Designing a nanobody against a plant ENTH domain

Target, an ENTH domain-containing protein from Pentapetalae: MAEIAQATKKFSECSIAMNVLWTRLKEIDKNWRYVYKALVVLEYLVAHGSERAVDDIVEHTYHISSLTKFEYVEPNGKDVGINVRKKAEHIVSLLNDKDRIQEVRDKASANRENQDLHP

Starting nanobody (VHH): QVQLQESGGGLVQAGGSLRLSCAASGSISKILVSGWYRQAPGKQRELVAAINGLGATHYANSVKGRFTISRDNAANTVYLQMNSLKPEDTAVYYCNVNLRARGESLSDYWGQGTQVTVSS

The predicted pose of the binder on its target:
């Protein structure tokens, strides 16, 4: 997770990292965990990534919003697609709120500063 | 119930313009993402343009510089201005909105589609 966030701080590496994430969101059915993990990374990048990464995520809100209807039920009847849907809904709501975006970024910055004080 | 009503399609000559409208009605709390998709016969539905609640837009490469998406939040309406139309733009255009209906979680809603035909 932190390794991907660090990569987004370099221009050429940011494009590569973001393309991987957008490609992962296209997975379906049994591969729902790839979709979910990509959403978790995208959420992390809103707080910890470069401004360029955040701009790219905001511009792709439509892609994340398409996952609010994600469906997958395991053979045992368990609706695991709900994990994708709930995460997508949370991120879409975040991406439509400029103040909330800044708040999560400010909190993340403060936490990194505090961690640096504890070697 | 949430209903989407598309309008503005039709037949137009190459180089011409059309403006598509999509009005959302019903018990709507908030529209978070609006977009236009299109589907030509025998092809998959593809994104044309999208706009979020902050006004951030995204366009398919094939329409950049020719199409403009916009929205009127007070009217719960999204627009697609299509300029310099080409025969390749011929398709059924679908409005898509990601919104919260009263008492519901965030969901996608789709319009019925409007035909756009561009003759050469």
């Amino acid at each position: 997770m932190a390794e991907i966030a660090q990569a987004t701080k370099k221009f050429s590496e940011c494009s590569i990292a973001m393309n991987v994430l957008w490609t992962r969101l296209k997975e379906i059915d049994k591969n729902w965990r790839y979709v979910y993990k990509a959403l978790v990374v995208l959420e992390y990048l809103v707080a910890h990534g470069s401004e360029r990464a955040v701009d790219d995520i905001v511009e792709h809100t439509y892609h994340i919003s398409s996952l609010t209807k994600f469906e997958y039920v395991e053979p045992n009847g368990k609706d695991v697609g709900i994990n994708v849907r709930k995460k997508a809904e949370h991120i879409v709501s975040l991406l439509n709120d400029k103040d909330r975006i800044q708040e999560v970024r400010d909190k993340a910055s403060a936490n990194r500063e505090n961690q640096d004080l504890h070697p | 119930q949430v209903q989407l009503q598309e309008s503005g399609g039709g037949l137009v000559q190459a180089g011409g313009s059309l403006r598509l409208s999509c009005a959302a009605s019903g018990s709507i709390s908030k529209i978070l993402v609006s977009g236009w998709y299109r589907q030509a016969p025998g092809k998959q539905r593809e994104l044309v343009a999208a706009i979020n609640g902050l006004g951030a837009t995204h366009y398919a490469n094939s329409v950049k510089g020719r199409f403009t998406i916009s929205r009127d939040n007070a009217a719960n309406t999204v627009y697609l201005q299509m300029n310099s139309l080409k025969p390749e733009d011929t398709a059924v255009y679908y409005c898509n909105v990601n919104l919260r209906a009263r008492g519901e979680s965030l969901s996608d809603y789709w319009g019925q589609g409007t035909q756009v035909t561009v003759s050469s």

The site comprises two largely helical stretches of the target, V58 to K69 and E89 to I101, with D97 in a loop. The nanobody's CDR2 touches both, CDR1 contributes L32 and V33, and CDR3 reaches target S65, T68, K69, E89 and V92. Residues are numbered sequentially along each chain, not by an antibody scheme.

All structures and binding outcomes here are computed, not measured. Each trial mutates the reference, the best nanobody so far, and is compared with it.

Trial 1. N52D+L54S changes CDR2, where N52 hydrogen-bonds to target T61 and L54 packs against target N96 and K98. Predicted binding is far weaker, and no reliable pose emerges. A charge at 52 or lost hydrophobic bulk at 54 could each be responsible.

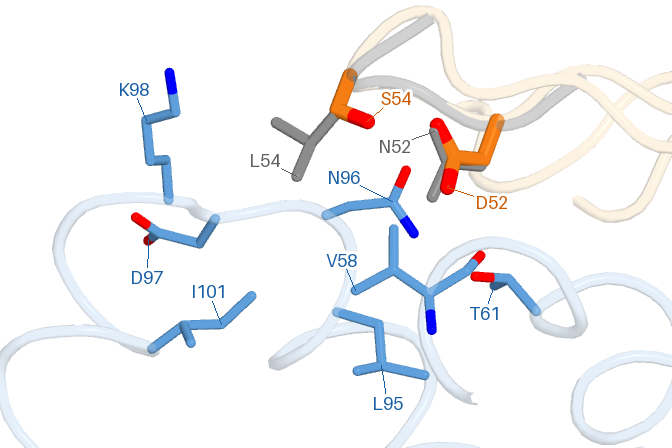
N52D+L54S overlaid on the reference pose near target T61, N96 and K98, with old side chains gray, new ones orange and target residues blue. Only one of the repeated predictions is pictured each time, with dashes for its possible hydrogen bonds; the text counts only contacts that most of the models share.

Trial 2. N52H replaces the amide that touches target T61 with a ring. Predicted affinity drops sharply, leaving no trustworthy pose. Histidine can also hydrogen-bond, so this position probably demands a particular size and geometry.

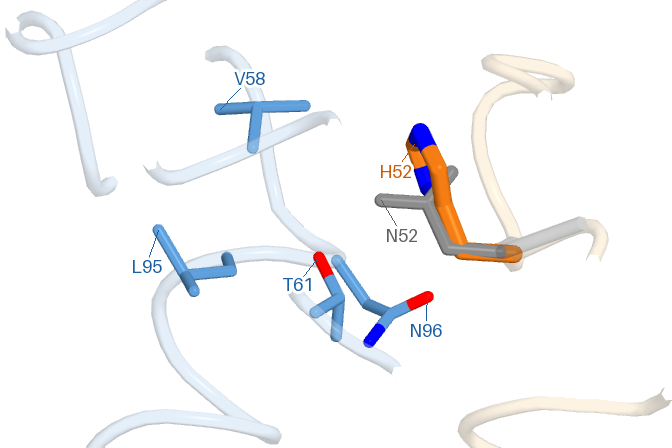
N52H overlaid on the reference pose near target V58, T61, L95 and N96.

Trial 3. K30Q removes a positive charge from a CDR1 residue with no consistent target contact. Predicted affinity is higher, and this design becomes the reference. Q30 only grazes target N96, too little to explain the gain.

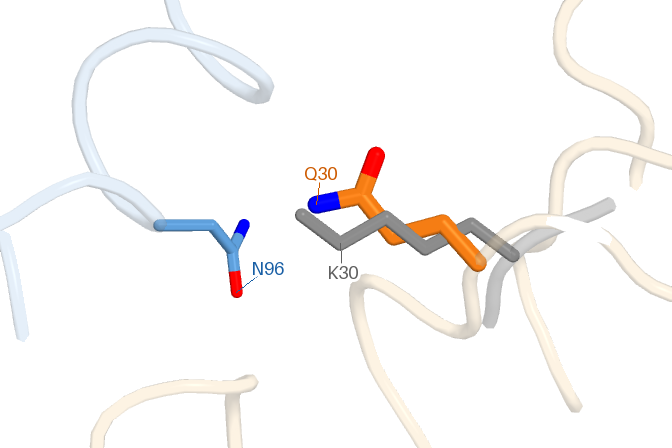
K30Q with target N96.

Trial 4. L106I reshapes a CDR3 side chain resting on target E89 and V92. Predicted binding is essentially unchanged, so the reference stays. I106 touches E89 but not V92, and the two isomers seem interchangeable in this setting.

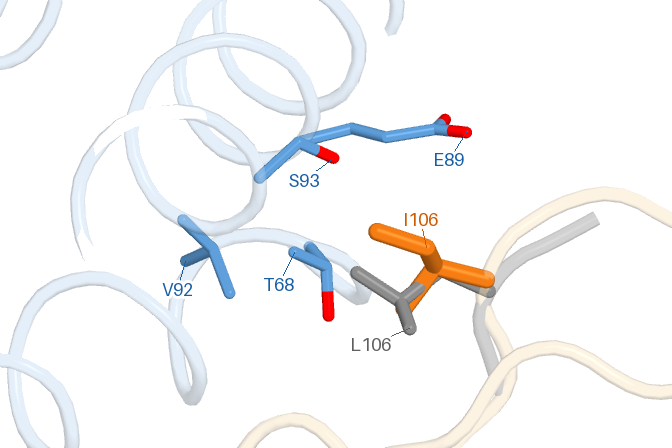
L106I with target T68, E89, V92 and S93.

Trial 5. G53L adds a side chain to a CDR2 glycine whose backbone hydrogen-bonds to target N96. Predicted binding is much weaker, with no dependable pose. The loop may lack room here, or need a backbone shape that glycine adopts most easily.

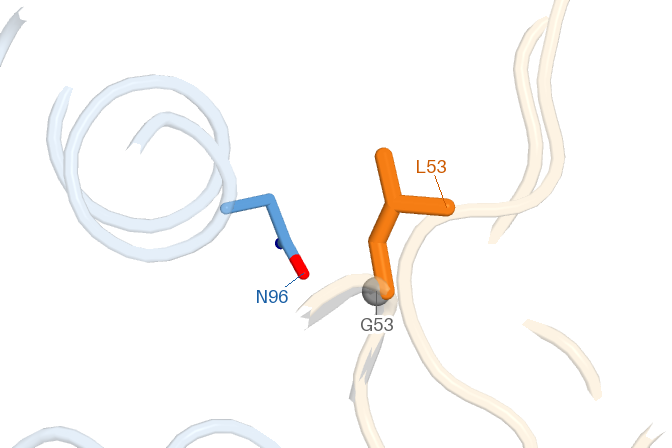
G53L with target N96.

Trial 6. L54M+D108E alters the leucine against target N96 and K98, and the CDR3 aspartate that forms a salt bridge with target K69. Predicted affinity holds about level, and neither mutation is kept. M54 additionally reaches target V58, D97 and I101, while E108 touches K69 without the bridge. The nanobody's V33 and N98 lose contacts around target S65, so gains and losses may cancel.

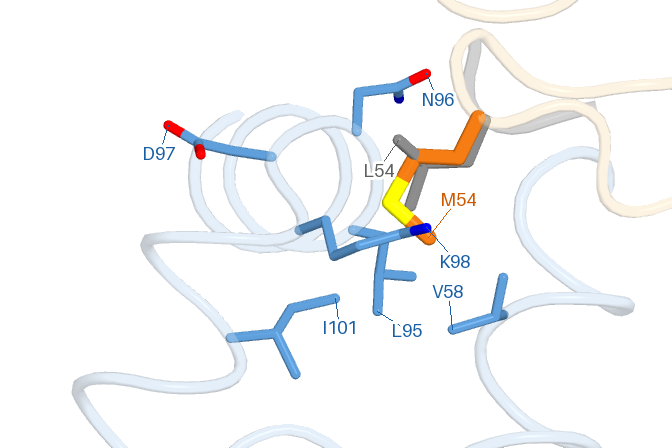
L54M with target V58, N96, D97, K98 and I101.

Trial 7. N52Q lengthens the asparagine that, in this reference, hydrogen-bonds to target T61 and the backbone of target V58. The result is far lower predicted affinity and no credible pose. Since the amide is preserved, its exact reach probably matters.

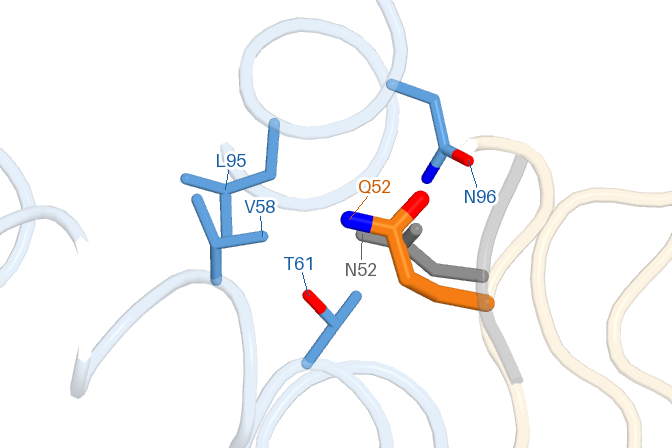
N52Q with target V58, T61, L95 and N96.

Trial 8. L54I+D108E again changes the leucine on target N96 and K98 and the aspartate paired with target K69. Predicted binding is stronger, and both mutations enter the reference. I54 keeps leucine's partners and E108 packs against K69, while the nanobody's N98 trades its hydrogen bond to target T68 for one to S65. Comparison with trial 6 favors isoleucine over methionine, perhaps because it is more rigid, but the gain over the previous reference belongs to the pair.

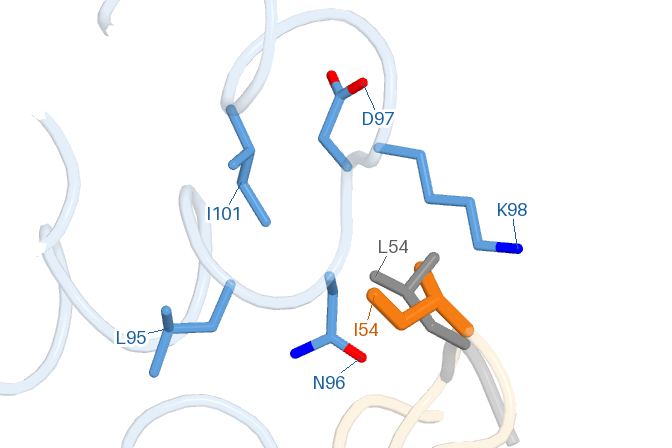
L54I with target N96, D97 and K98.

Trial 9. E108W puts a large aromatic in place of the glutamate against target K69. Predicted affinity falls steeply. W108 touches target Y62, S65, S66 and K69 and hydrogen-bonds to T68 and the S65 backbone, but the nanobody's N52 loses its bonds to the backbone of target V58 and L95. The ring probably shifts the nanobody at CDR2's expense, and it also removes an acid beside a lysine.

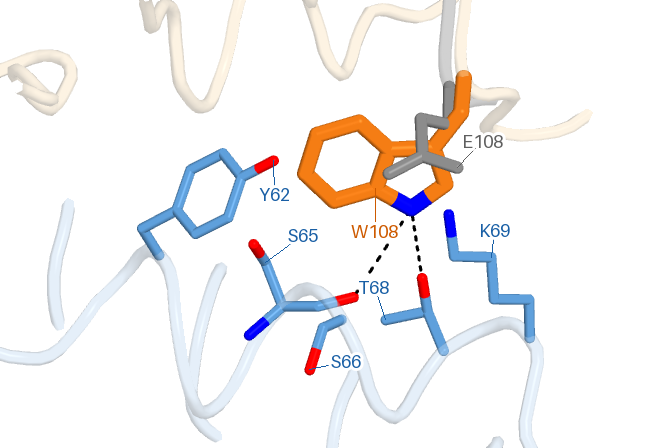
E108W with target Y62, S65, S66, T68 and K69.

Trial 10. I54D swaps the hydrophobic residue on target N96 and K98 for an acid. Predicted binding is far weaker, and no convincing pose remains. Although lysine might attract aspartate, this spot seems to favor nonpolar packing, perhaps along the carbon chain of K98.

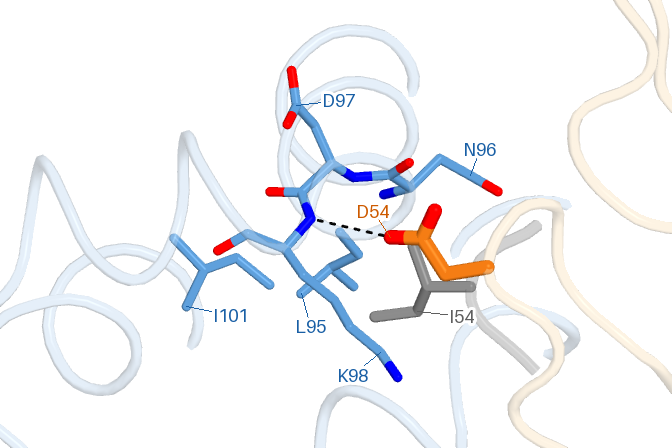
I54D with target N96, D97 and K98.

Trial 11. L32F enlarges a CDR1 residue that packs against target V92 and N96 and bonds to N96 through its backbone. Predicted affinity is lower. F32 keeps these contacts and adds target S93, but the nanobody's R100 loses its hydrogen bond to S93 and L106 leaves target T68. The ring may crowd CDR3.

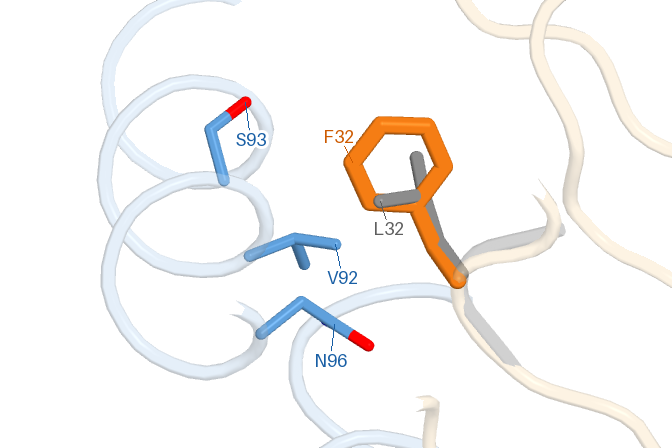
L32F with target V92, S93 and N96.

Trial 12. I31N+N52Y changes an isoleucine that brushes target N96, and the asparagine bonded to target T61 and the V58 and L95 backbone. Predicted binding weakens greatly, without a reliable pose. The earlier results at 52 make the bulky tyrosine the likelier cause, though I31N is not tested alone.

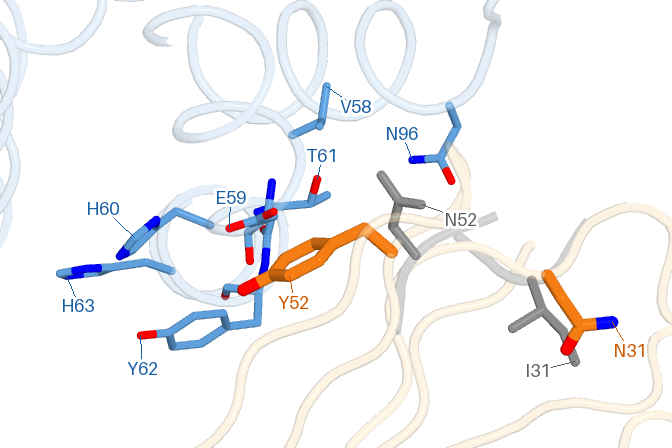
I31N+N52Y overlaid on the reference pose near target V58, T61, Y62 and N96.

Trial 13. V33E+L106N makes two hydrophobic residues polar: V33 lies on target T61 and Y62, and L106 on target T68 and E89. This design has lower predicted affinity. E33 hydrogen-bonds to target S65 and N96 but leaves Y62, N106 makes no lasting contact, and the nanobody's L32 loses target V92 and its backbone bond to N96. The new polar bonds apparently fail to repay these losses.

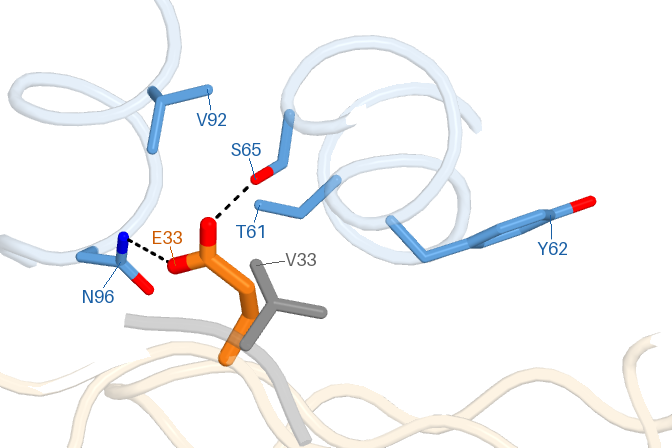
V33E with target T61, Y62, S65, V92 and N96.

Trial 14. A56S+N98L changes an alanine against target V58 and E59, and an asparagine hydrogen-bonded to target S65. Predicted binding is much weaker. S56 keeps only V58, and L98 touches S65 but cannot bond to it through its side chain. The nanobody's N52 also loses its bonds to the target backbone, and R100 its salt bridge with target E89. Either mutation could have unsettled the fit.

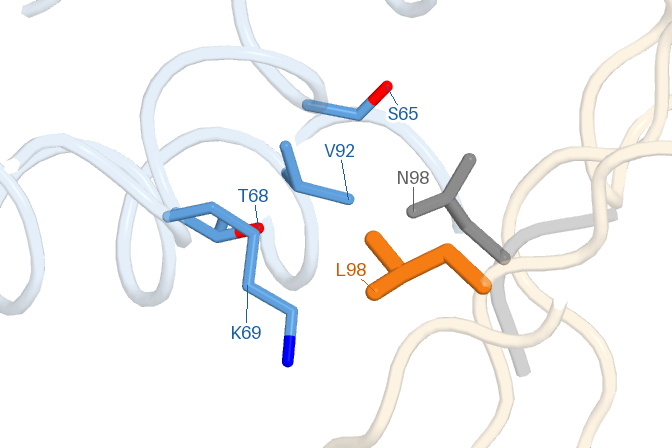
N98L with target S65, T68, K69 and V92.

Trial 15. G53E+I54Q replaces the glycine bonded to target N96 and the isoleucine against target N96 and K98. Predicted affinity is far lower, and the pose is too uncertain to read. A side chain at 53 and polarity at 54 are both plausible causes, given trials 5 and 10.

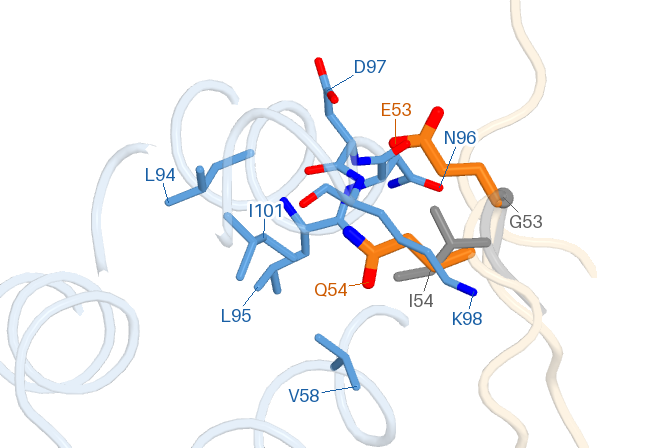
G53E+I54Q overlaid on the reference pose near target N96, D97 and K98.

Trial 16. L106I returns, now in a reference whose leucine touches target T68 and E89. Predicted binding is stronger, and the mutation is carried forward. I106 packs against target E89 and V92, and its backbone hydrogen-bonds to E89. The same mutation was neutral in trial 4, so L54I+D108E may have changed how CDR3 sits.

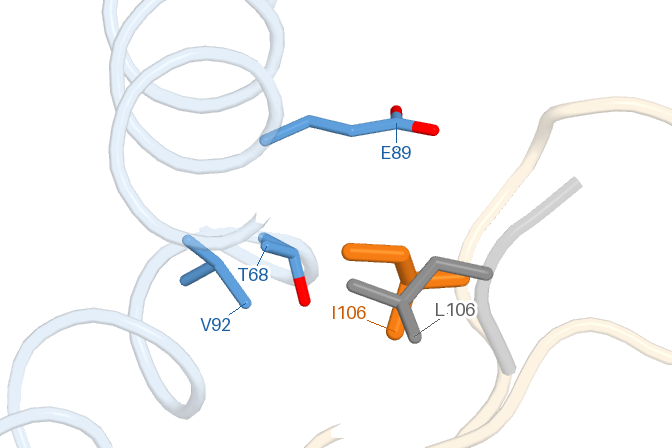
L106I with target T68, E89 and V92.

Trial 17. G53V+N98Y enlarges the glycine bonded to target N96 and the asparagine bonded to target S65. Predicted affinity is much lower. V53 keeps the backbone bond and packs against N96, while Y98 lies on target S65 and S66 without a hydrogen bond. The nanobody's N52 loses its bond to the target L95 backbone, and E108 loses a salt bridge that it makes with target K69 in this reference. Added bulk at either position may displace these partners.

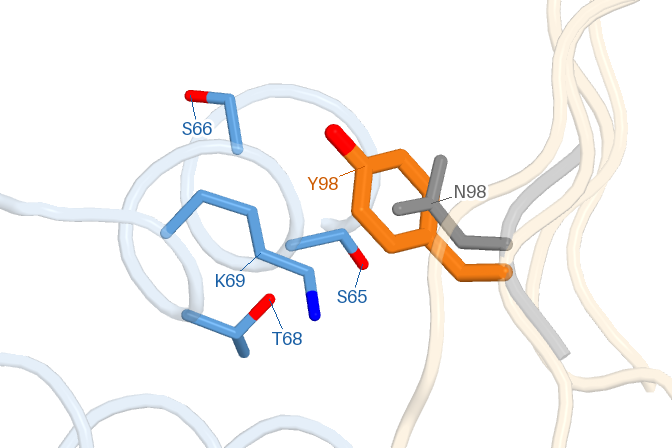
N98Y with target S65, S66, T68 and K69.

The best design overall comes from trial 16 and carries K30Q+L54I+L106I+D108E. Its predicted binding is far stronger than that of the starting nanobody, although the modelled interface is only moderately certain.

Final nanobody: QVQLQESGGGLVQAGGSLRLSCAASGSISQILVSGWYRQAPGKQRELVAAINGIGATHYANSVKGRFTISRDNAANTVYLQMNSLKPEDTAVYYCNVNLRARGESISEYWGQGTQVTVSS

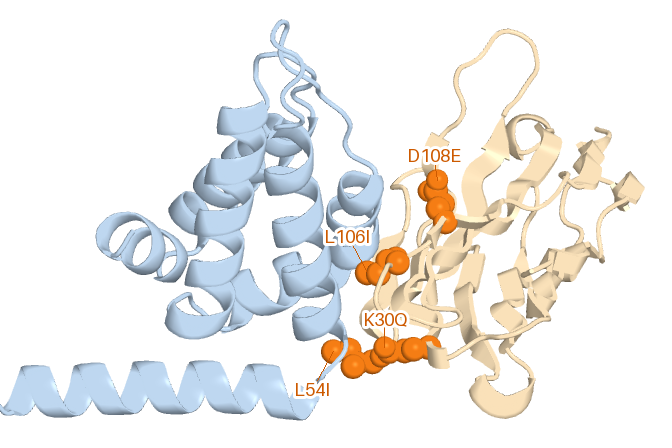
The final complex, with the target pale blue, the nanobody pale orange and side chains that differ from the start as orange spheres.

The predictions favor a precisely fitted CDR2. It needs asparagine at 52 to bond with target T61 and the nearby backbone, glycine at 53 beside target N96, and a hydrophobic residue at 54 against target N96 and K98, with isoleucine the best tried. In CDR1, L32 rests on target V92 and N96, and glutamine is preferred to lysine at 30. The nanobody's V33, L47, A50 and H58 surround target Y62, though the last three are untested.

In CDR3, the favored design has N98 bonded to target S65, isoleucine at 106 on target E89 and V92, and complementary charges: R100, also untested, with target E89, and E108 with target K69.

The predictions argue against replacing N52 or G53, making 54 polar, or placing the tested aromatics at 32 and 108. Paired mutations also advise caution with polar residues at 33, 56 and 106 and with bulk at 98. On this target, extra contacts at one position often come with losses elsewhere, so each mutation is best judged across the whole modelled interface.